A phenylalanine on one of the target's helices lay at the heart of this site, with greasy leucine and isoleucine side chains and several acidic residues nearby. The target was a helix-turn-helix protein from Sphingobacteriaceae, or possibly one domain of it, and the binder was a 120-residue nanobody.

Target sequence: MTNATGLKIKAIAANIRNKREKKNYTQEYLAYKLSISQNAYSKIELGYTKITLERLFQIAEILEVDAVSLINSD

Starting nanobody: QVQLQESGGGLVQAGGSLRLSCAASGSISSSGAMGWYRQAPGKQRELVAAIIGRRIPVYANSVKGRFTISRDNAANTVYLQMNSLKPEDTAVYYCNVIDQPRPSRYYTYWGQGTQVTVSS

In silico complex, binder last:
């Protein structure tokens, strides 16, 4: 349910991209770990698709970050 | 191992209110999320509301403004106050806990479910 706050969706997507780039992981690697296509993953990082709560924690696990750090609480 | 116990469901007329409780037993880290999903007959389970990281509430569009989620951190208990209930809210409501004891690992726990029936 994150699409109800469209602004947060874009912020979450940007945080995911930042954390992925800091790990030097490719979008293809994230897509592989999530069992989705690279195109589907790219849409997540562009803020074009909703992220379920479970998907958020899956991404946090892959990136080895606290899930809250992917969410802008401000 | 975390065990979840839901309570507070039941039958209510449209426009009425119910308050669900979910008490978690066992050790839960301060990270993760606690919340509620629901599943109506013939439908997929959907998120209703959750609190992420003890303080960040999220809501499904269909319940925003009518439902309020809250958490008693000392009691490891999450509450869902459901106001202005509609027949469309009829479903089994499941408590869900996602525990993230460290960044590289999360665990998911589900309650048994409690029936909420809203009559017209």
């Amino acid at each position: 349910m994150t699409n109800a706050t469209g602004l947060k969706i874009k912020a979450i997507a940007a945080n995911i991209r930042n954390k992925r780039e800091k790990k030097n992981y490719t979008q293809e690697y994230l897509a592989y770990k999530l069992s989705i296509s690279q195109n589907a993953y790219s849409k997540i990082e562009l803020g074009y698709t909703k992220i379920t709560l479970e998907r958020l924690f899956q991404i946090a696990e892959i990136l080895e970050v606290d899930a809250v750090s992917l969410i802008n609480s401000d | 191992q975390v065990q979840l116990q839901e309570s507070g469901g039941g039958l209510v007329q449209a426009g009425g209110s119910l308050r669900l409780s979910c008490a978690a037993s066992g050790s839960i880290s301060s990270s993760g999320a606690m919340g509620w999903y629901r599943q109506a007959p013939g439908k997929q389970r959907e998120l209703v509301a959750a609190i992420i990281g003890r303080r960040i509430p999220v809501y499904a569009n269909s319940v925003k403004g009518r439902f309020t989620i809250s958490r008693d951190n000392a009691a490891n208990t999450v509450y869902l106050q459901m106001n202005s209930l509609k027949p469309e809210d009829t479903a089994v409501y499941y408590c869900n806990v996602i525990d993230q004891p460290r960044p590289s690992r999360y665990y998911t726990y589900w309650g048994q479910g409690t029936q909420v029936t809203v009559s017209s």

Every structure and binding effect here was computed, and none was measured. In the starting model, the nanobody's A33, I98, Q100 and Y106 gathered around that phenylalanine, target F57, while its CDR2 loop reached target L53 and I71. Each mutant was built on the best design so far, called the parent sequence.

The first mutant combined G32L in CDR1 with I98W in CDR3. G32 had grazed target F57, and I98 had rested against target L53 and F57. According to the structural model, the pair greatly decreased binding. No reliable pose emerged. Tryptophan may have crowded a snug hydrophobic contact, but the two effects could not be separated.

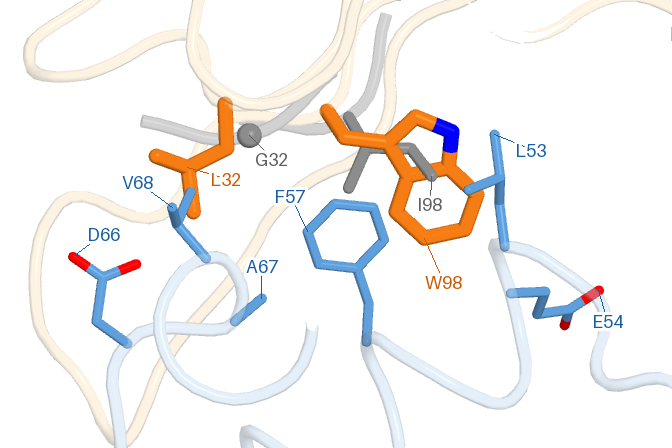
G32L and I98W with target L53, E54 and F57, showing old side chains in gray, new ones in orange and target residues in blue. Only one of the repeated predictions is pictured each time, with dashes for its possible hydrogen bonds; the text goes by what most predictions agree on, which may be fewer bonds.

A50L enlarged a CDR2 alanine that just reached target L53. Judged against the parent sequence, it conferred diminished predicted binding. The complex could not be placed with confidence, perhaps because there was too little room for leucine.

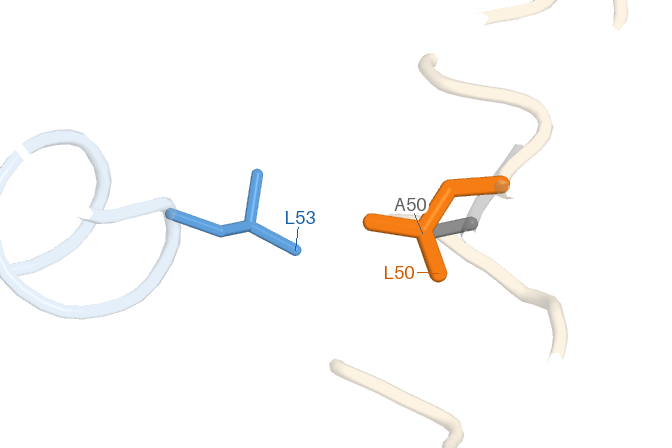
A50L beside target L53.

R105H replaced a CDR3 arginine that formed a salt bridge with target E61. The prediction for R105H: essentially no change in binding. Histidine hydrogen-bonded to the same glutamate, suggesting that a polar partner served about as well as a full charge. R105 stayed.

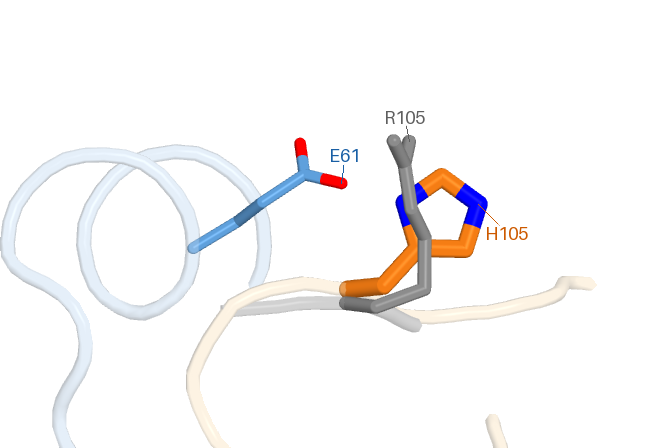
R105H beside target E61.

Y106F removed the hydroxyl from a CDR3 tyrosine lying against target F57, Q58 and E61. In the model, this left binding about the same. Phenylalanine kept those contacts and also met target E54, so the ring probably did most of the work. Y106 was retained.

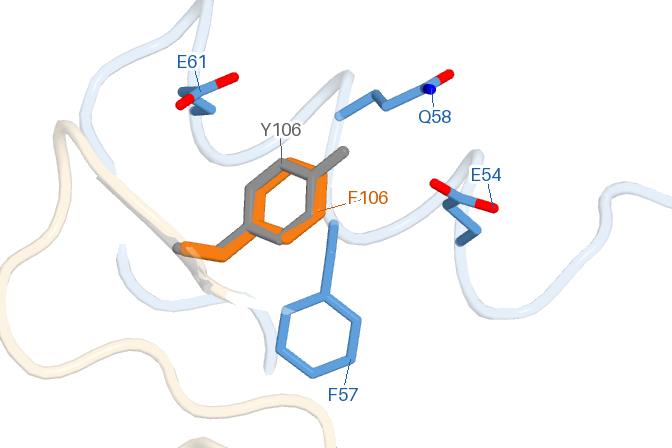
Y106F with target E54, F57, Q58 and E61.

Next came I98W with Q100I. Both CDR3 residues had touched target F57; I98 also met target L53, and Q100 hydrogen-bonded to the backbone of target V65 and A67. Relative to the parent sequence, the pair conferred much weaker predicted binding, with no trustworthy pose. An isoleucine side chain cannot make glutamine's hydrogen bonds, although I98W, shared with the first mutant, was also a suspect.

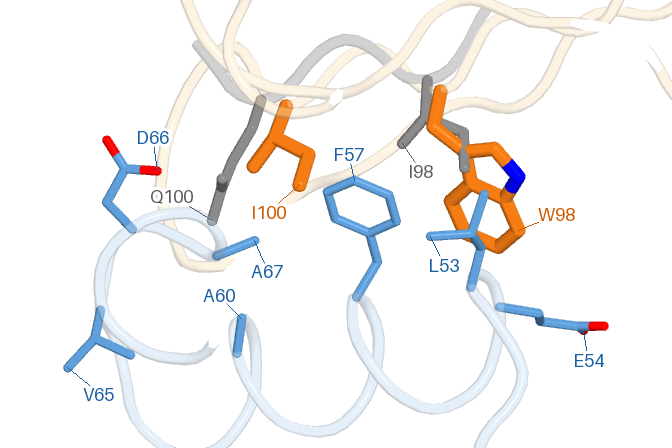
I98W and Q100I with target L53, F57, V65 and A67.

Y59H and S104D altered a CDR2 tyrosine that brushed target A4 and a CDR3 serine resting on target E64. The computed result: no real change in binding. H59 hydrogen-bonded through its backbone to target T5, while D104 put a negative charge close to target E64. A gain and a repulsion may have cancelled, or both may have mattered little. Neither mutation was kept.

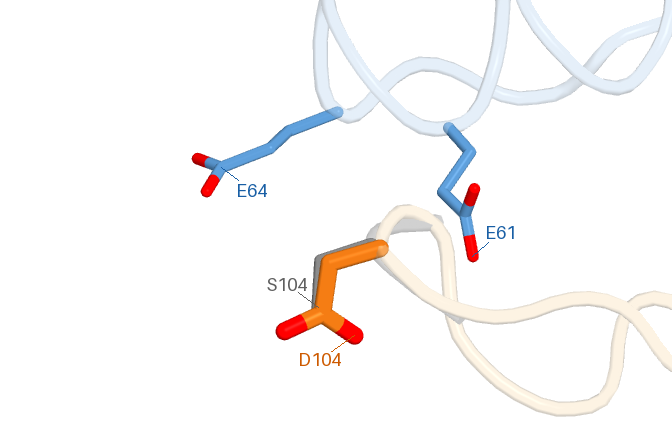
S104D with target E61 and E64.

V58D put an acid in place of a CDR2 valine that had no consistent contact with the target. According to the model, it increased binding. Aspartate hydrogen-bonded to target T5 and the backbone of G6 and L7, and lay against T5 and L7. Binder L47 and I52 also gained contacts with target L53 and L7, respectively. A carboxylate suits hydroxyls and backbone amides, which probably gave this idle position a job. V58D entered the parent sequence.

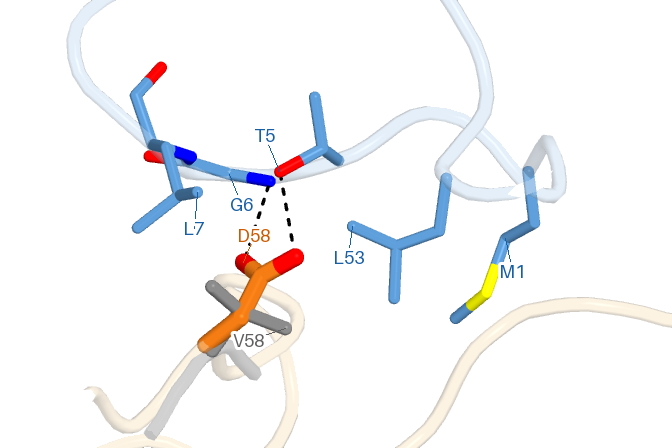
V58D with target T5, G6 and L7.

S104T added a methyl group to the CDR3 serine against target E64. Judged against the new parent sequence, it conferred poorer predicted binding. Threonine still touched E64, but binder D58 lost its hold on target T5, and framework L47 lost target N3. The local contact did not explain these distant losses. S104 stayed.

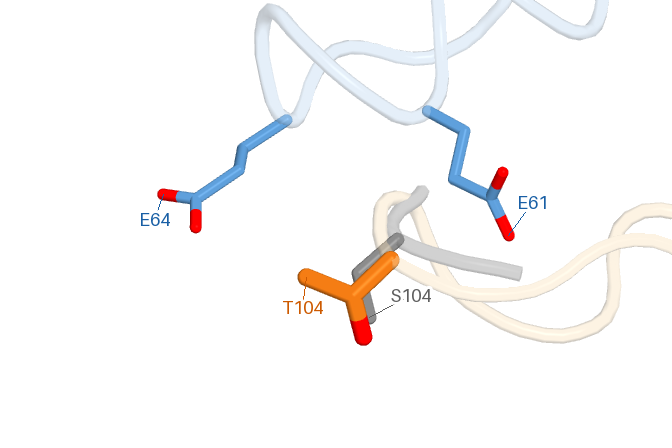
S104T with target E61 and E64.

G32F and Y106T changed the glycine that skimmed target F57 and the tyrosine spread across target E54, F57, Q58 and E61. The prediction for this pair: a far worse binder. No dependable pose was found. Losing the broad ring at 106 was a plausible cause, though Y106T was never tested alone.

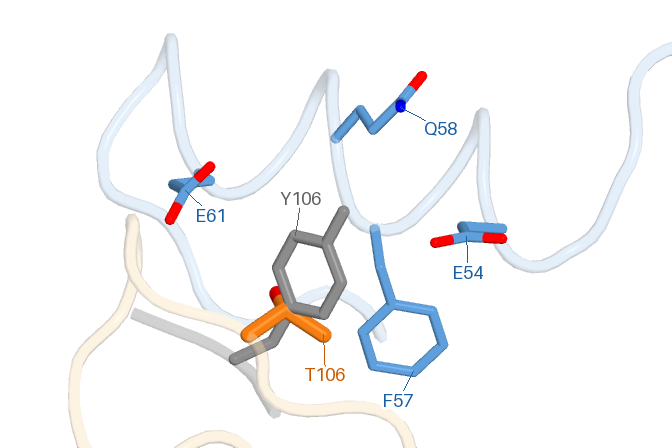
Y106T, with the mutant laid onto the earlier design's pose, beside target E54, F57, Q58 and E61.

P57W exchanged a CDR2 proline, in faint contact with target L7, for tryptophan. The model indicated increased binding. The nanobody shifted, and W57 settled among target I12, I51, L53, L56 and I71, its backbone hydrogen-bonding to target K8. Binder D58 now formed a salt bridge with target K50, and binder A33 reached target L53. Binder I52 traded target L7 for F57, while L47 let go of target N3 and L53. Covering that hydrophobic cluster with a large indole likely outweighed the losses. P57W was carried forward.

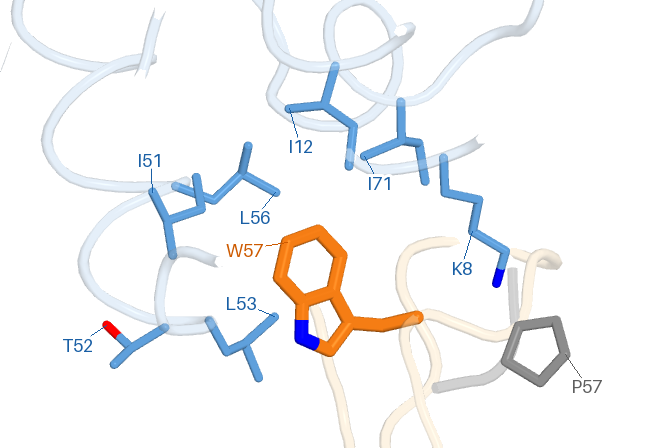
P57W, with the old binder laid onto the new pose, among target I12, I51, L53, L56 and I71.

G32W placed the largest side chain at the CDR1 glycine that grazed target F57. Compared with the parent sequence, it conferred no appreciable change in predicted binding. Tryptophan likewise only grazed F57, though binder I52 and I56 picked up target A67 and T5, respectively. Bulk at 32 seemed tolerable in this pose, casting more suspicion on the mutations paired earlier with G32L and G32F. Glycine remained.

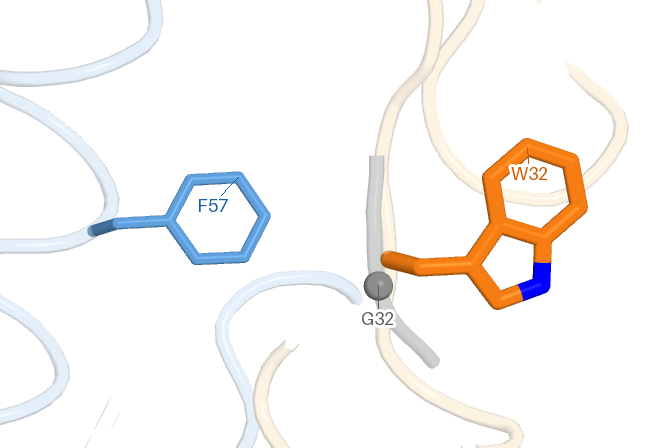
G32W beside target F57.

R55Q neutralized a CDR2 arginine that leaned on target I71 and hydrogen-bonded to target N72. The modelled outcome: about the same binding. Glutamine preserved both interactions, so the charge appeared dispensable. The mutation was not adopted.

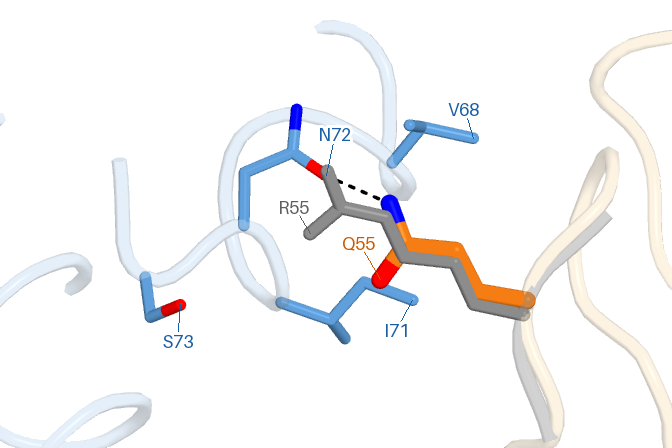
R55Q with target V68, I71, N72 and S73.

R55K substituted lysine for that same arginine beside target I71 and N72. According to the model, it left binding largely unaffected. Lysine also made both contacts, suggesting that a long side chain with a polar tip sufficed. R55 stayed.

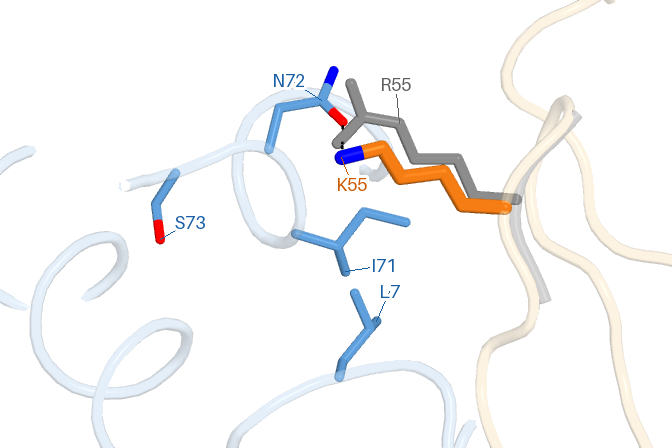
R55K with target L7, I71, N72 and S73.

G32S came together with I52V. The glycine had lightly touched target F57, and the CDR2 isoleucine had pressed against target L53, F57 and I71. Judged against the parent sequence, the pair conferred improved predicted binding. S32 still hardly reached F57, and V52 kept only I71, so the contacts did not explain the gain. A smaller residue at 52 might have eased crowding, or serine might have steadied CDR1, but neither was isolated. Both joined the parent sequence.

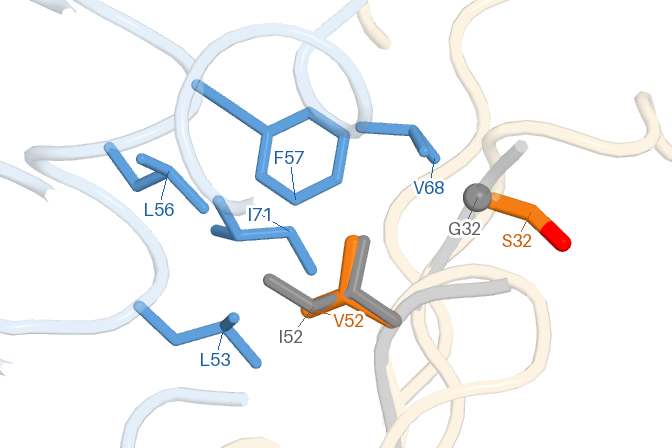
G32S and I52V with target L53, F57 and I71.

Y106H put a smaller ring in place of the tyrosine covering target E54, F57, Q58 and E61. The prediction for Y106H: little or no change in binding. Histidine stayed against F57 and Q58 and hydrogen-bonded to E61 through both side chain and backbone. As with phenylalanine, a flat ring seemed enough. Tyrosine was kept.

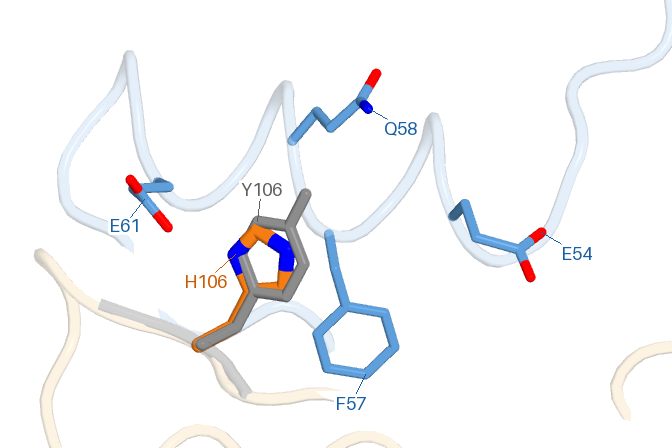
Y106H with target E54, F57, Q58 and E61.

V52Y and Q100W introduced two aromatics. V52 had touched target I71, while Q100 lay against target F57 and D66 and bonded to the backbone of V65 and A67. In the structural model, the pair sharply decreased binding and yielded no convincing pose. Crowding at either position, or loss of the glutamine's hydrogen bonds, could have been responsible.

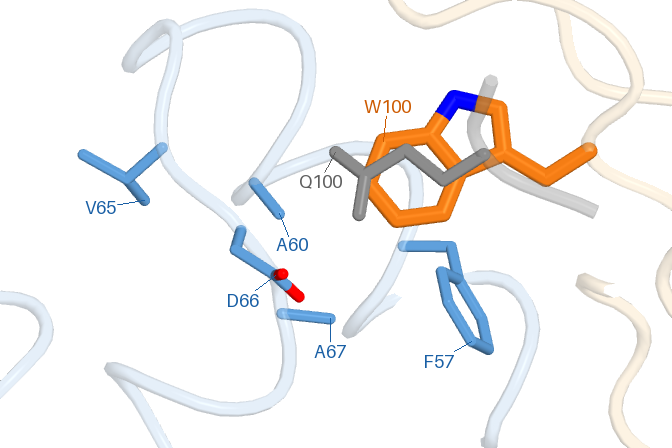
Q100W with target F57, V65, D66 and A67.

W57I and D58V replaced the tryptophan in the target's hydrophobic cluster and the aspartate paired with target K50. Against the parent sequence, they conferred diminished predicted binding. The pose moved, leaving I57 just short of a firm contact with target G6, and V58 on target G6 and L7. Binder V52 and I56 took up contacts with target L53 and I71 as A33 and R55 lost theirs. Giving up both the cluster and the salt bridge probably accounted for the decline.

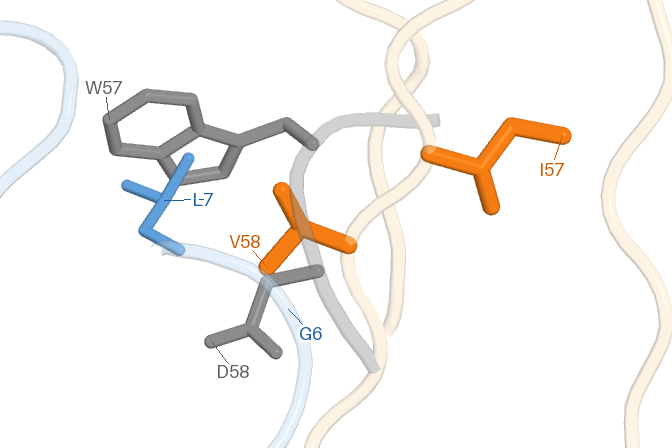
W57I and D58V, with the old binder laid onto the new pose, beside target G6 and L7.

V52I and W57I changed the valine on target I71 and the tryptophan among target I12, I51, L53, L56 and I71. The computed verdict: a far worse binder. I52 regained target L53 and F57, but I57 reached only I71. Isoleucine seemed too small to span the cluster, though reverting position 52 may have contributed.

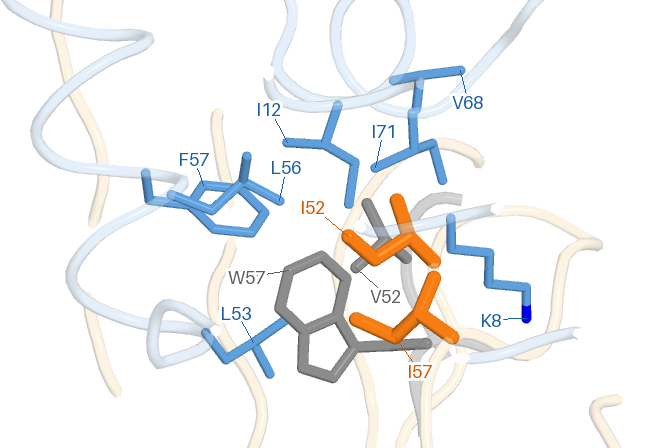
V52I and W57I with target I12, L53, L56, F57 and I71.

I56V trimmed a CDR2 isoleucine that had no lasting target contact. According to the model, binding was essentially unaffected. Valine was equally disengaged, which likely explained the result, although binder R55 gained a hydrogen bond to the backbone of target I71. I56 was retained.

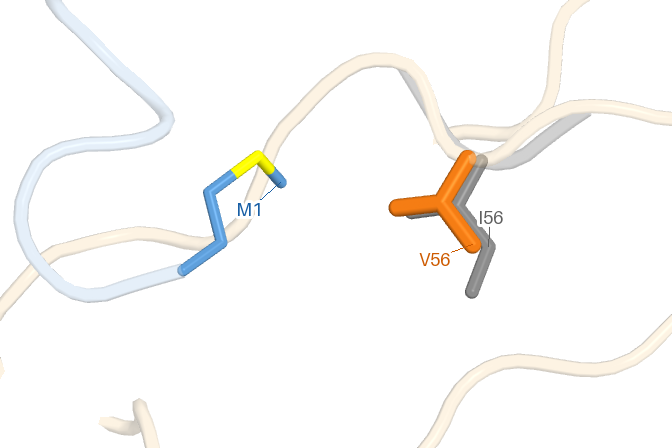
I56V with target M1.

The best design carried G32S, I52V, P57W and V58D. It was predicted to bind far better than the starting nanobody, and its interface was modelled with confidence.

Final nanobody: QVQLQESGGGLVQAGGSLRLSCAASGSISSSSAMGWYRQAPGKQRELVAAIVGRRIWDYANSVKGRFTISRDNAANTVYLQMNSLKPEDTAVYYCNVIDQPRPSRYYTYWGQGTQVTVSS

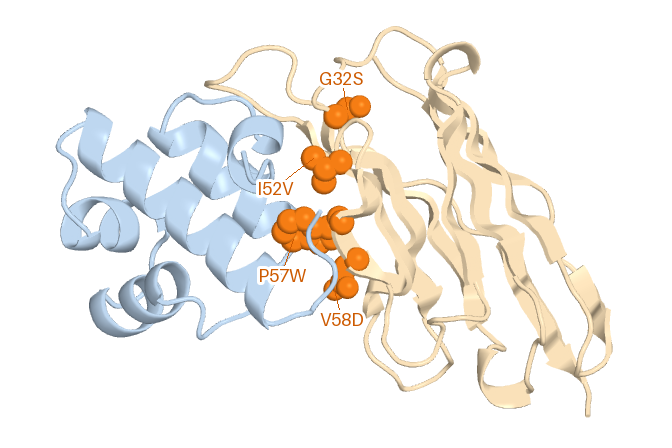
The final complex, with the target pale blue, the binder pale orange and the side chains that differ from the start as orange spheres.

Taken together, the predictions favored a binder that covered two neighboring hydrophobic areas and added polar contacts around them. In CDR2, this meant tryptophan at 57 spanning target I12, I51, L53, L56 and I71, aspartate at 58 facing target K50, and a long, polar-tipped residue at 55 for target N72. Valine at 52 was favored in company with serine at 32. Around target F57, the interface rested on binder A33, an aliphatic I98, a ring at 106 (tyrosine, phenylalanine or histidine) and Q100 bonding to the target backbone, with P103 against target E64 and V65.

The predictions disfavored leucine at binder position 50 and threonine at 104. They also argued, from paired mutations only, against large aromatics at 52 or 98, hydrophobic replacements for Q100, and removing the ring at 57 or 106.